# Reading the interface of a uS10 minibinder

The surface this binder covers on *Neorickettsia* small ribosomal subunit protein uS10 comprises a helix, neighbouring strands and the loops that join them. The binder, a 92-residue miniprotein, lays its second helix along this surface, while its first helix meets the target's helix.

Target sequence: MKKIRIKLKSFDSGILHRSTKEIVMAAKRNGALVSGPIPLPTRVSRYTVNKSPHVDKKSREQFQLAVHKCLLELSSFNAHLLSTFTNFQLPAGVDISVEVRDE

Starting binder sequence: NERERLEKLFEKLRLIQLELEAKMGEADLTAVLMFIIRVKRLIKLAKNSGNLRGFARGFRREFKKLKGAMKDKKLAEYIEKKIEKALKEAEN

A model of the two together, with the target as the first chain:
Amino acid sequence: MKKIRIKLKSFDSGILHRSTKEIVMAAKRNGALVSGPIPLPTRVSRYTVNKSPHVDKKSREQFQLAVHKCLLELSSFNAHLLSTFTNFQLPAGVDISVEVRDE
Amino acid sequence: NERERLEKLFEKLRLIQLELEAKMGEADLTAVLMFIIRVKRLIKLAKNSGNLRGFARGFRREFKKLKGAMKDKKLAEYIEKKIEKALKEAEN
């Protein structure tokens, strides 16, 4: 039996959580077995930029970008789930990837 | 403009995907589901960039993976012809 692993990423944890819940609920409603969601480590990146063309120490800003991630697996799914995903709109700021796993 | 051509292309491809889903057998369920999810990512990227040719190249690549995985080769070839017609029309 093949399982499908779905990985979701977003800079916005709220949008990530809502999108993940929607997918899980839709999959369960259509009779799929769902494992997860499993939170994955957050990736944090930091940047420094100058606000002014005349650089001084007080005009610098620091920014953080955090990429939130989670993983879920679907198994025992049917054709009803296909139309759900076909009609599903991926929200802005959410990235999705998928791979198959053999048992 | 190119964005309008992209949106028209997305609608054509959505209808072709629905036809695939209606005609496919259970043996191809996993392969088709993988394809649908991967296309969602391609559409999102294309909406952000406006890059029609990049989308068409990526879509052809993902469909080739699906075609190779499908058991129903006749259906895969039938759907491929419809997809290629839609992509060529959008690229011109």

Every structure and binding outcome here is a computer prediction, judged by a model's score for the interface rather than measured. Each round tests one binder mutation against the baseline, the best design so far.

## Round 1: Met34Asp

Met34Asp is predicted to be deleterious. In the baseline, this second-helix methionine rests against the target's strands at Ile4, Val98, Glu99 and Val100. The mutant cannot be placed confidently, but a carboxylate plausibly suits neither the hydrophobic residues nor the acidic one.

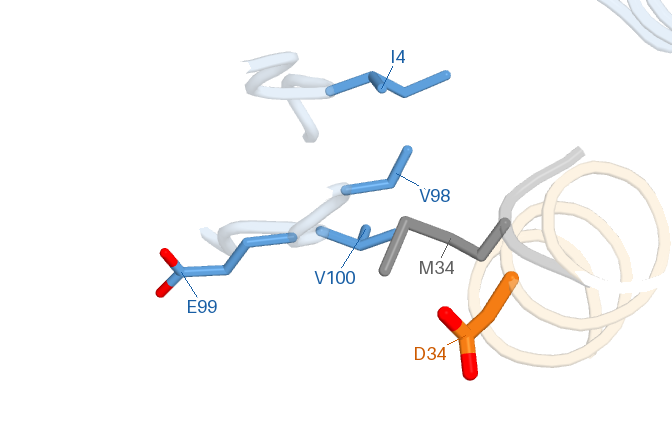
Met34Asp, with the old side chain in gray, the new one in orange, and target Ile4, Val98, Glu99 and Val100 in blue. These views use one predicted model apiece and draw its polar contacts as dashes; the text goes by what most predictions agree on, which may be fewer bonds.

## Round 2: Lys40Thr

Lys40Thr is inferior by the score. The lysine, on the second helix, hydrogen-bonds to the backbone of target Phe85, Thr86 and Phe88. No reliable pose emerges for the mutant; threonine may be too short to keep those bonds or offer much in exchange.

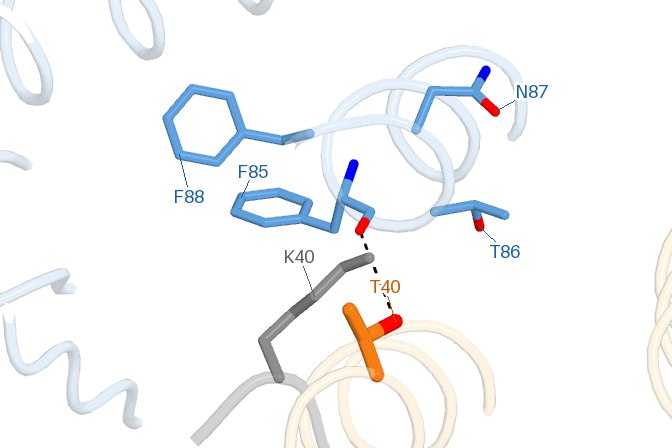
Lys40Thr beside target Phe85, Thr86, Asn87 and Phe88.

## Round 3: Arg38Tyr

The prediction for Arg38Tyr is deleterious. Arginine reaches from the second helix to lie against target Val98. A rigid ring may fit this strand less easily than a flexible chain, though the mutant's placement is too uncertain to tell.

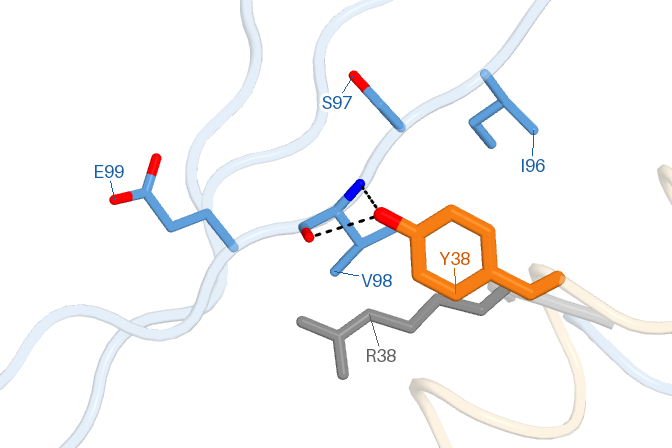
Arg38Tyr along the target strand from Ile96 to Glu99.

## Round 4: Met34Val

Met34Val is superior by the score and becomes the baseline. Valine retains target Val98 and Val100 while giving up Ile4 and Glu99. Nearby, binder Thr30 gains contact with target Val100, and binder Val32 with target Leu82. Read alongside aspartate, this suggests that a compact, nonpolar side chain helps the helix settle.

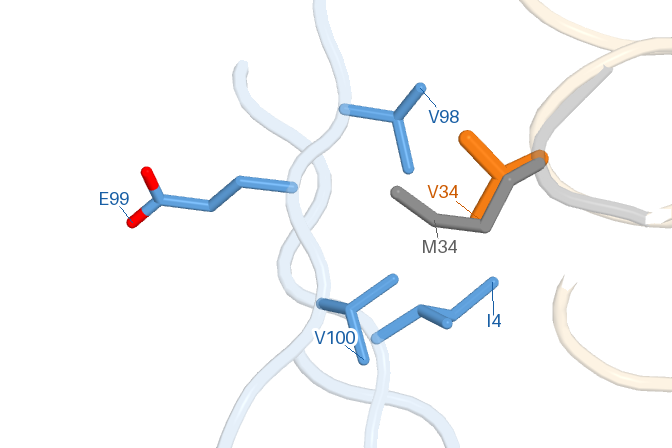
Met34Val facing target Ile4, Val98, Glu99 and Val100.

## Round 5: Leu29Tyr

By the score, Leu29Tyr is inferior. Early in the second helix, leucine touches target Phe77, Asn78 and Leu82. Tyrosine keeps the loop residues but loses Leu82, perhaps because its ring fits poorly between the target's loop and helix.

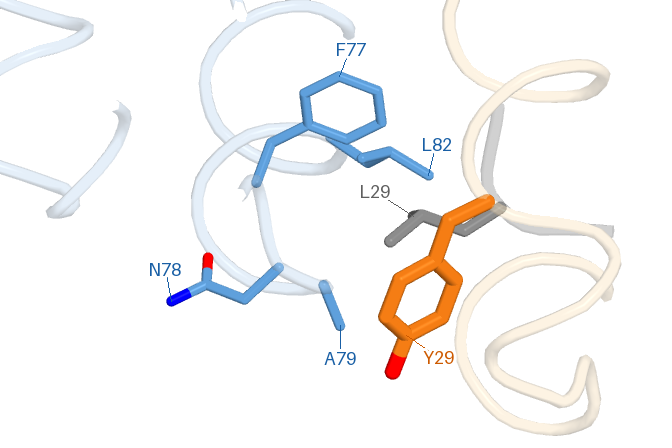
Leu29Tyr near target Phe77, Asn78, Ala79 and Leu82.

## Round 6: Ile37Asp

Ile37Asp is predicted to be strongly deleterious. From the middle of the second helix, isoleucine bridges Phe85 on the target's helix and Ile96 and Val98 on its strand. The mutant yields no dependable complex, probably because burying a charge in this hydrophobic groove is costly.

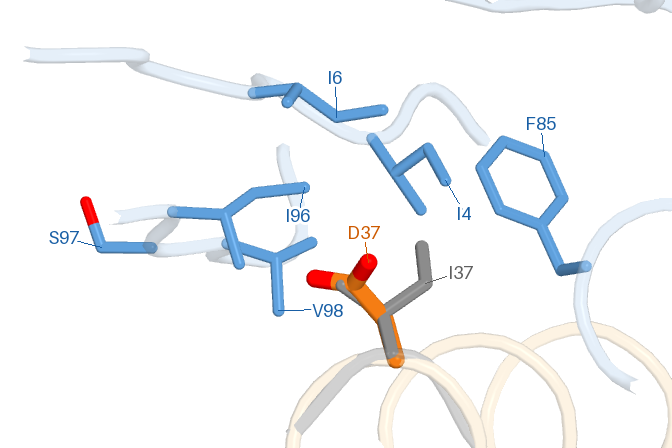
Ile37Asp, laid onto the baseline pose, among target Ile4, Ile6, Phe85, Ile96 and Val98.

## Round 7: Ile36Tyr

Ile36Tyr scores as inferior to the baseline. This second-helix isoleucine contacts target Leu82 and Phe85, whereas tyrosine keeps only Leu82. Binder Leu33 picks up target Leu81, but binder Gln17 and Glu21 lose their hydrogen bonds to target Thr86. The bulkier ring may be shifting the binder against the target's helix.

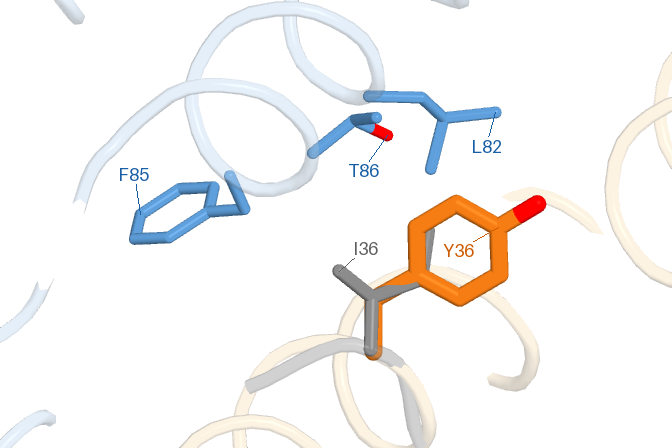
Ile36Tyr opposite target Leu82, Phe85 and Thr86.

## Round 8: Leu29Val

Leu29Val is predicted to be neutral, so leucine stays. Valine reaches the same target residues, Phe77, Asn78 and Leu82, suggesting that a smaller aliphatic group suffices. Elsewhere, added packing by binder Leu18 and Met24 accompanies the loss of hydrogen bonds from binder Gln17 and Arg38.

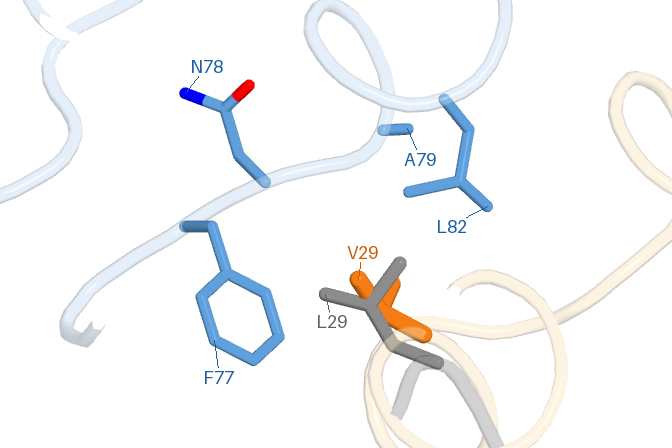
Leu29Val with target Phe77, Asn78, Ala79 and Leu82.

## Round 9: Lys44Ser

Lys44Ser is far superior by the score and joins Met34Val in the baseline. Late in the second helix, lysine lies against target Leu90 and hydrogen-bonds to the backbone of Val94. Serine only grazes that loop, at Leu90, Pro91 and Val94.

On the first helix, binder Leu18 gains target Ser83 and Thr86, and binder Gln17 trades its hydrogen bond to Thr86 for packing. Binder Leu33 loses target Ile4, and binder Arg38 its bond to the target's Val98 backbone. Removing a long, charged chain may let the binder seat better, although these contacts do not clearly explain so large a gain.

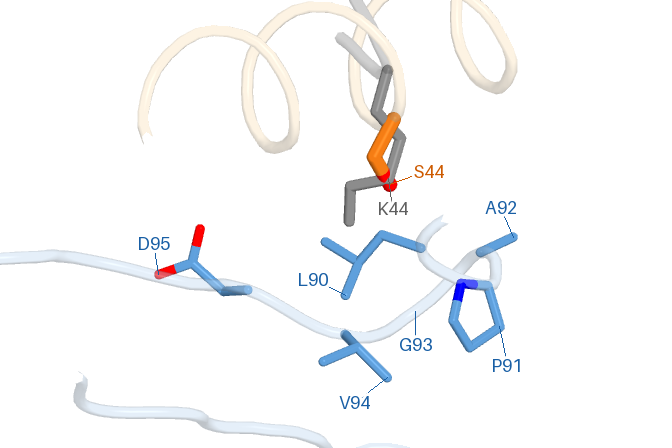
Lys44Ser beside the target segment from Leu90 to Asp95.

## Round 10: Ile36Phe

Ile36Phe is predicted to be deleterious. Like tyrosine, phenylalanine holds target Leu82 and loses Phe85. Binder Leu33 and Lys40 gain packing, but first-helix Arg14, Gln17 and Leu18 lose contacts with the target's helix. Since both aromatics fare poorly, the ring is a likelier cause than tyrosine's hydroxyl.

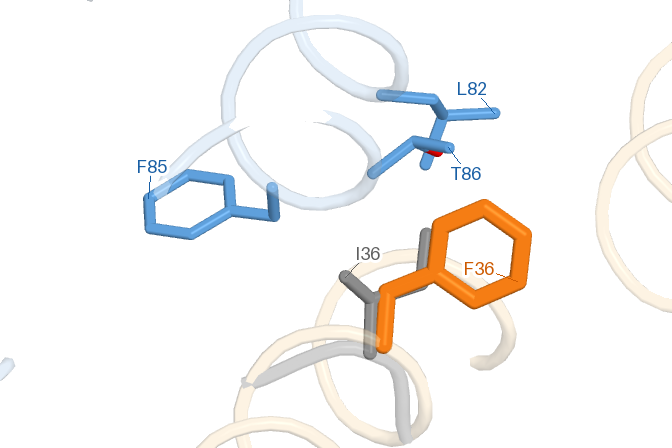
Ile36Phe facing target Leu82, Phe85 and Thr86.

## Round 11: Ile37Arg

Ile37Arg is far inferior by the score. In the current baseline, isoleucine nestles among target Ile6, Phe85, Ile96 and Val98; with arginine, the model finds no convincing arrangement. Charges of either sign thus carry a large penalty, implying that this groove needs a nonpolar occupant.

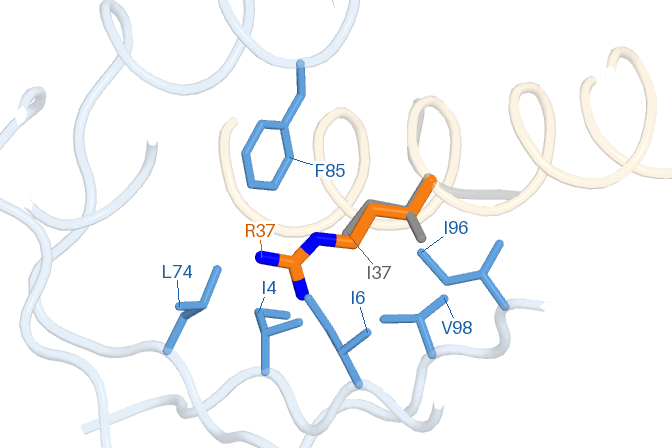
Ile37Arg, superimposed on the baseline pose, among target Ile6, Leu74, Phe85, Ile96 and Val98.

## Round 12: Lys40Ile

Lys40Ile is predicted to be beneficial and is carried forward. Lysine's hydrogen bonds to the target backbone give way to packing against target Phe85, Phe88 and Leu90, and binder Ser44 now also rests on Leu90. Threonine and isoleucine are both branched at the beta carbon, so their opposite outcomes probably reflect isoleucine's larger hydrophobic surface, which can repay the lost bonds.

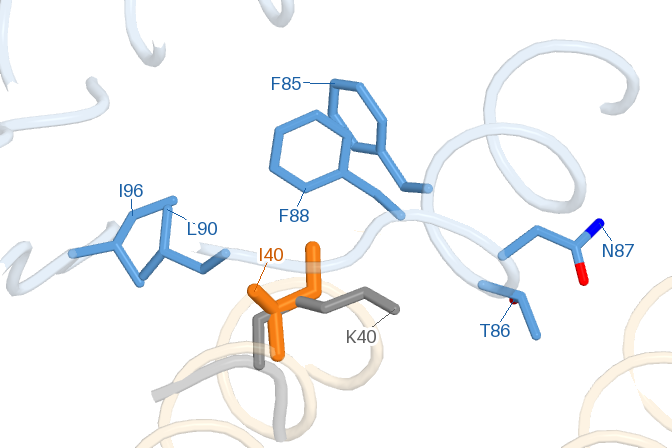
Lys40Ile near target Phe85, Thr86, Phe88 and Leu90.

## Round 13: Lys47Arg

Lys47Arg is level with the baseline by the score and is not adopted. Near the end of the second helix, lysine hydrogen-bonds to target Gln89, which arginine merely brushes. That bond probably contributes little, as is common where water competes for polar groups.

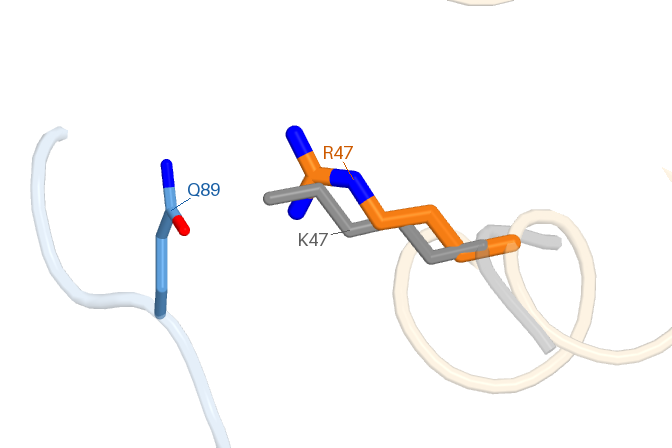
Lys47Arg next to target Gln89.

## Round 14: Asn48Val

The predicted effect of Asn48Val is neutral, leaving the baseline unchanged. This second-helix asparagine has no consistent partner, and valine makes only glancing contact with target Ala92. The position seems too peripheral for added hydrophobicity to matter.

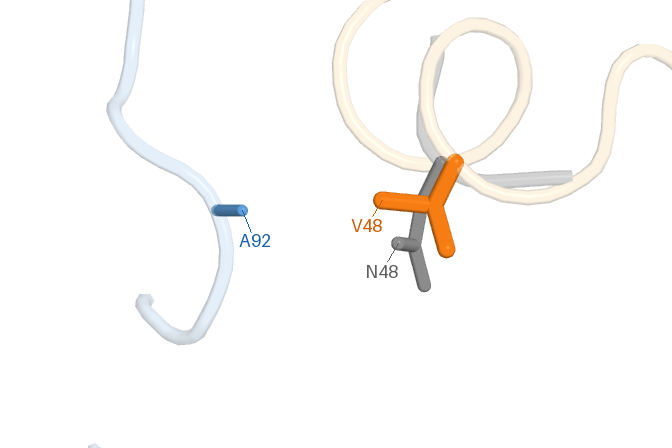
Asn48Val near target Ala92.

## Round 15: Ile37Val

Ile37Val is predicted to be neutral, and isoleucine is retained. Shorter by one carbon, valine no longer reaches target Ile6 but still meets Phe85, Ile96 and Val98. Set against aspartate and arginine, this suggests that nonpolar character matters more here than exact length.

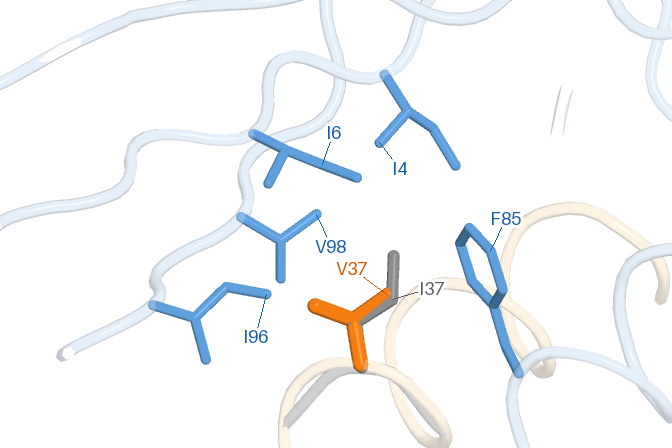
Ile37Val among target Ile4, Ile6, Phe85, Ile96 and Val98.

## Round 16: Glu21Trp

Glu21Trp is inferior by the score and is set aside. The first-helix glutamate touches target Leu82 and hydrogen-bonds to Thr86 and the Ser83 backbone. Tryptophan spreads over these residues and Ala79, bonding instead to the Ala79 backbone. Meanwhile, binder Leu18 loses target Ser83 and binder Ile36 loses target Leu82, so the ring may gain contact at its neighbours' expense.

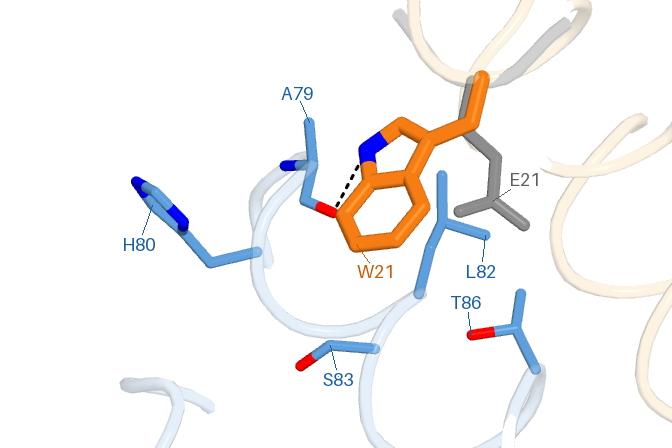
Glu21Trp beside target Ala79, His80, Leu82, Ser83 and Thr86.

## The resulting design

The best design combines Met34Val, Lys40Ile and Lys44Ser. It is far superior to the start by the score, and its interface is predicted with confidence.

Final binder sequence: NERERLEKLFEKLRLIQLELEAKMGEADLTAVLVFIIRVIRLISLAKNSGNLRGFARGFRREFKKLKGAMKDKKLAEYIEKKIEKALKEAEN

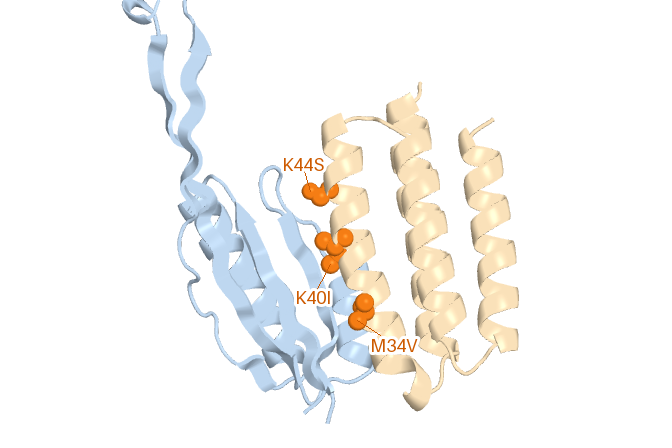
The final complex, with the target in pale blue, the binder in pale orange and the side chains that differ from the start as orange spheres.

## What this target wants from a binder

The predictions favor a helix presenting branched aliphatic side chains between the target's helix and strands. Binder position 37 is the most sensitive tested, taking isoleucine or valine against target Phe85, Ile96 and Val98. Around it, the favored binder residues are leucine or valine at 29, valine at 34, and isoleucine at 36 and 40. Binder Leu33 also lines this face, though it is never varied.

At the margins, the model prefers a small serine to lysine at binder position 44, and keeps the binder's hydrogen-bonding Glu21 and flexible Arg38. Binder positions 47 and 48 tolerate the substitutions tried. The predictions argue against either charge at 37, aspartate at 34, threonine at 40, and the bulky aromatics tested at 21, 29, 36 and 38.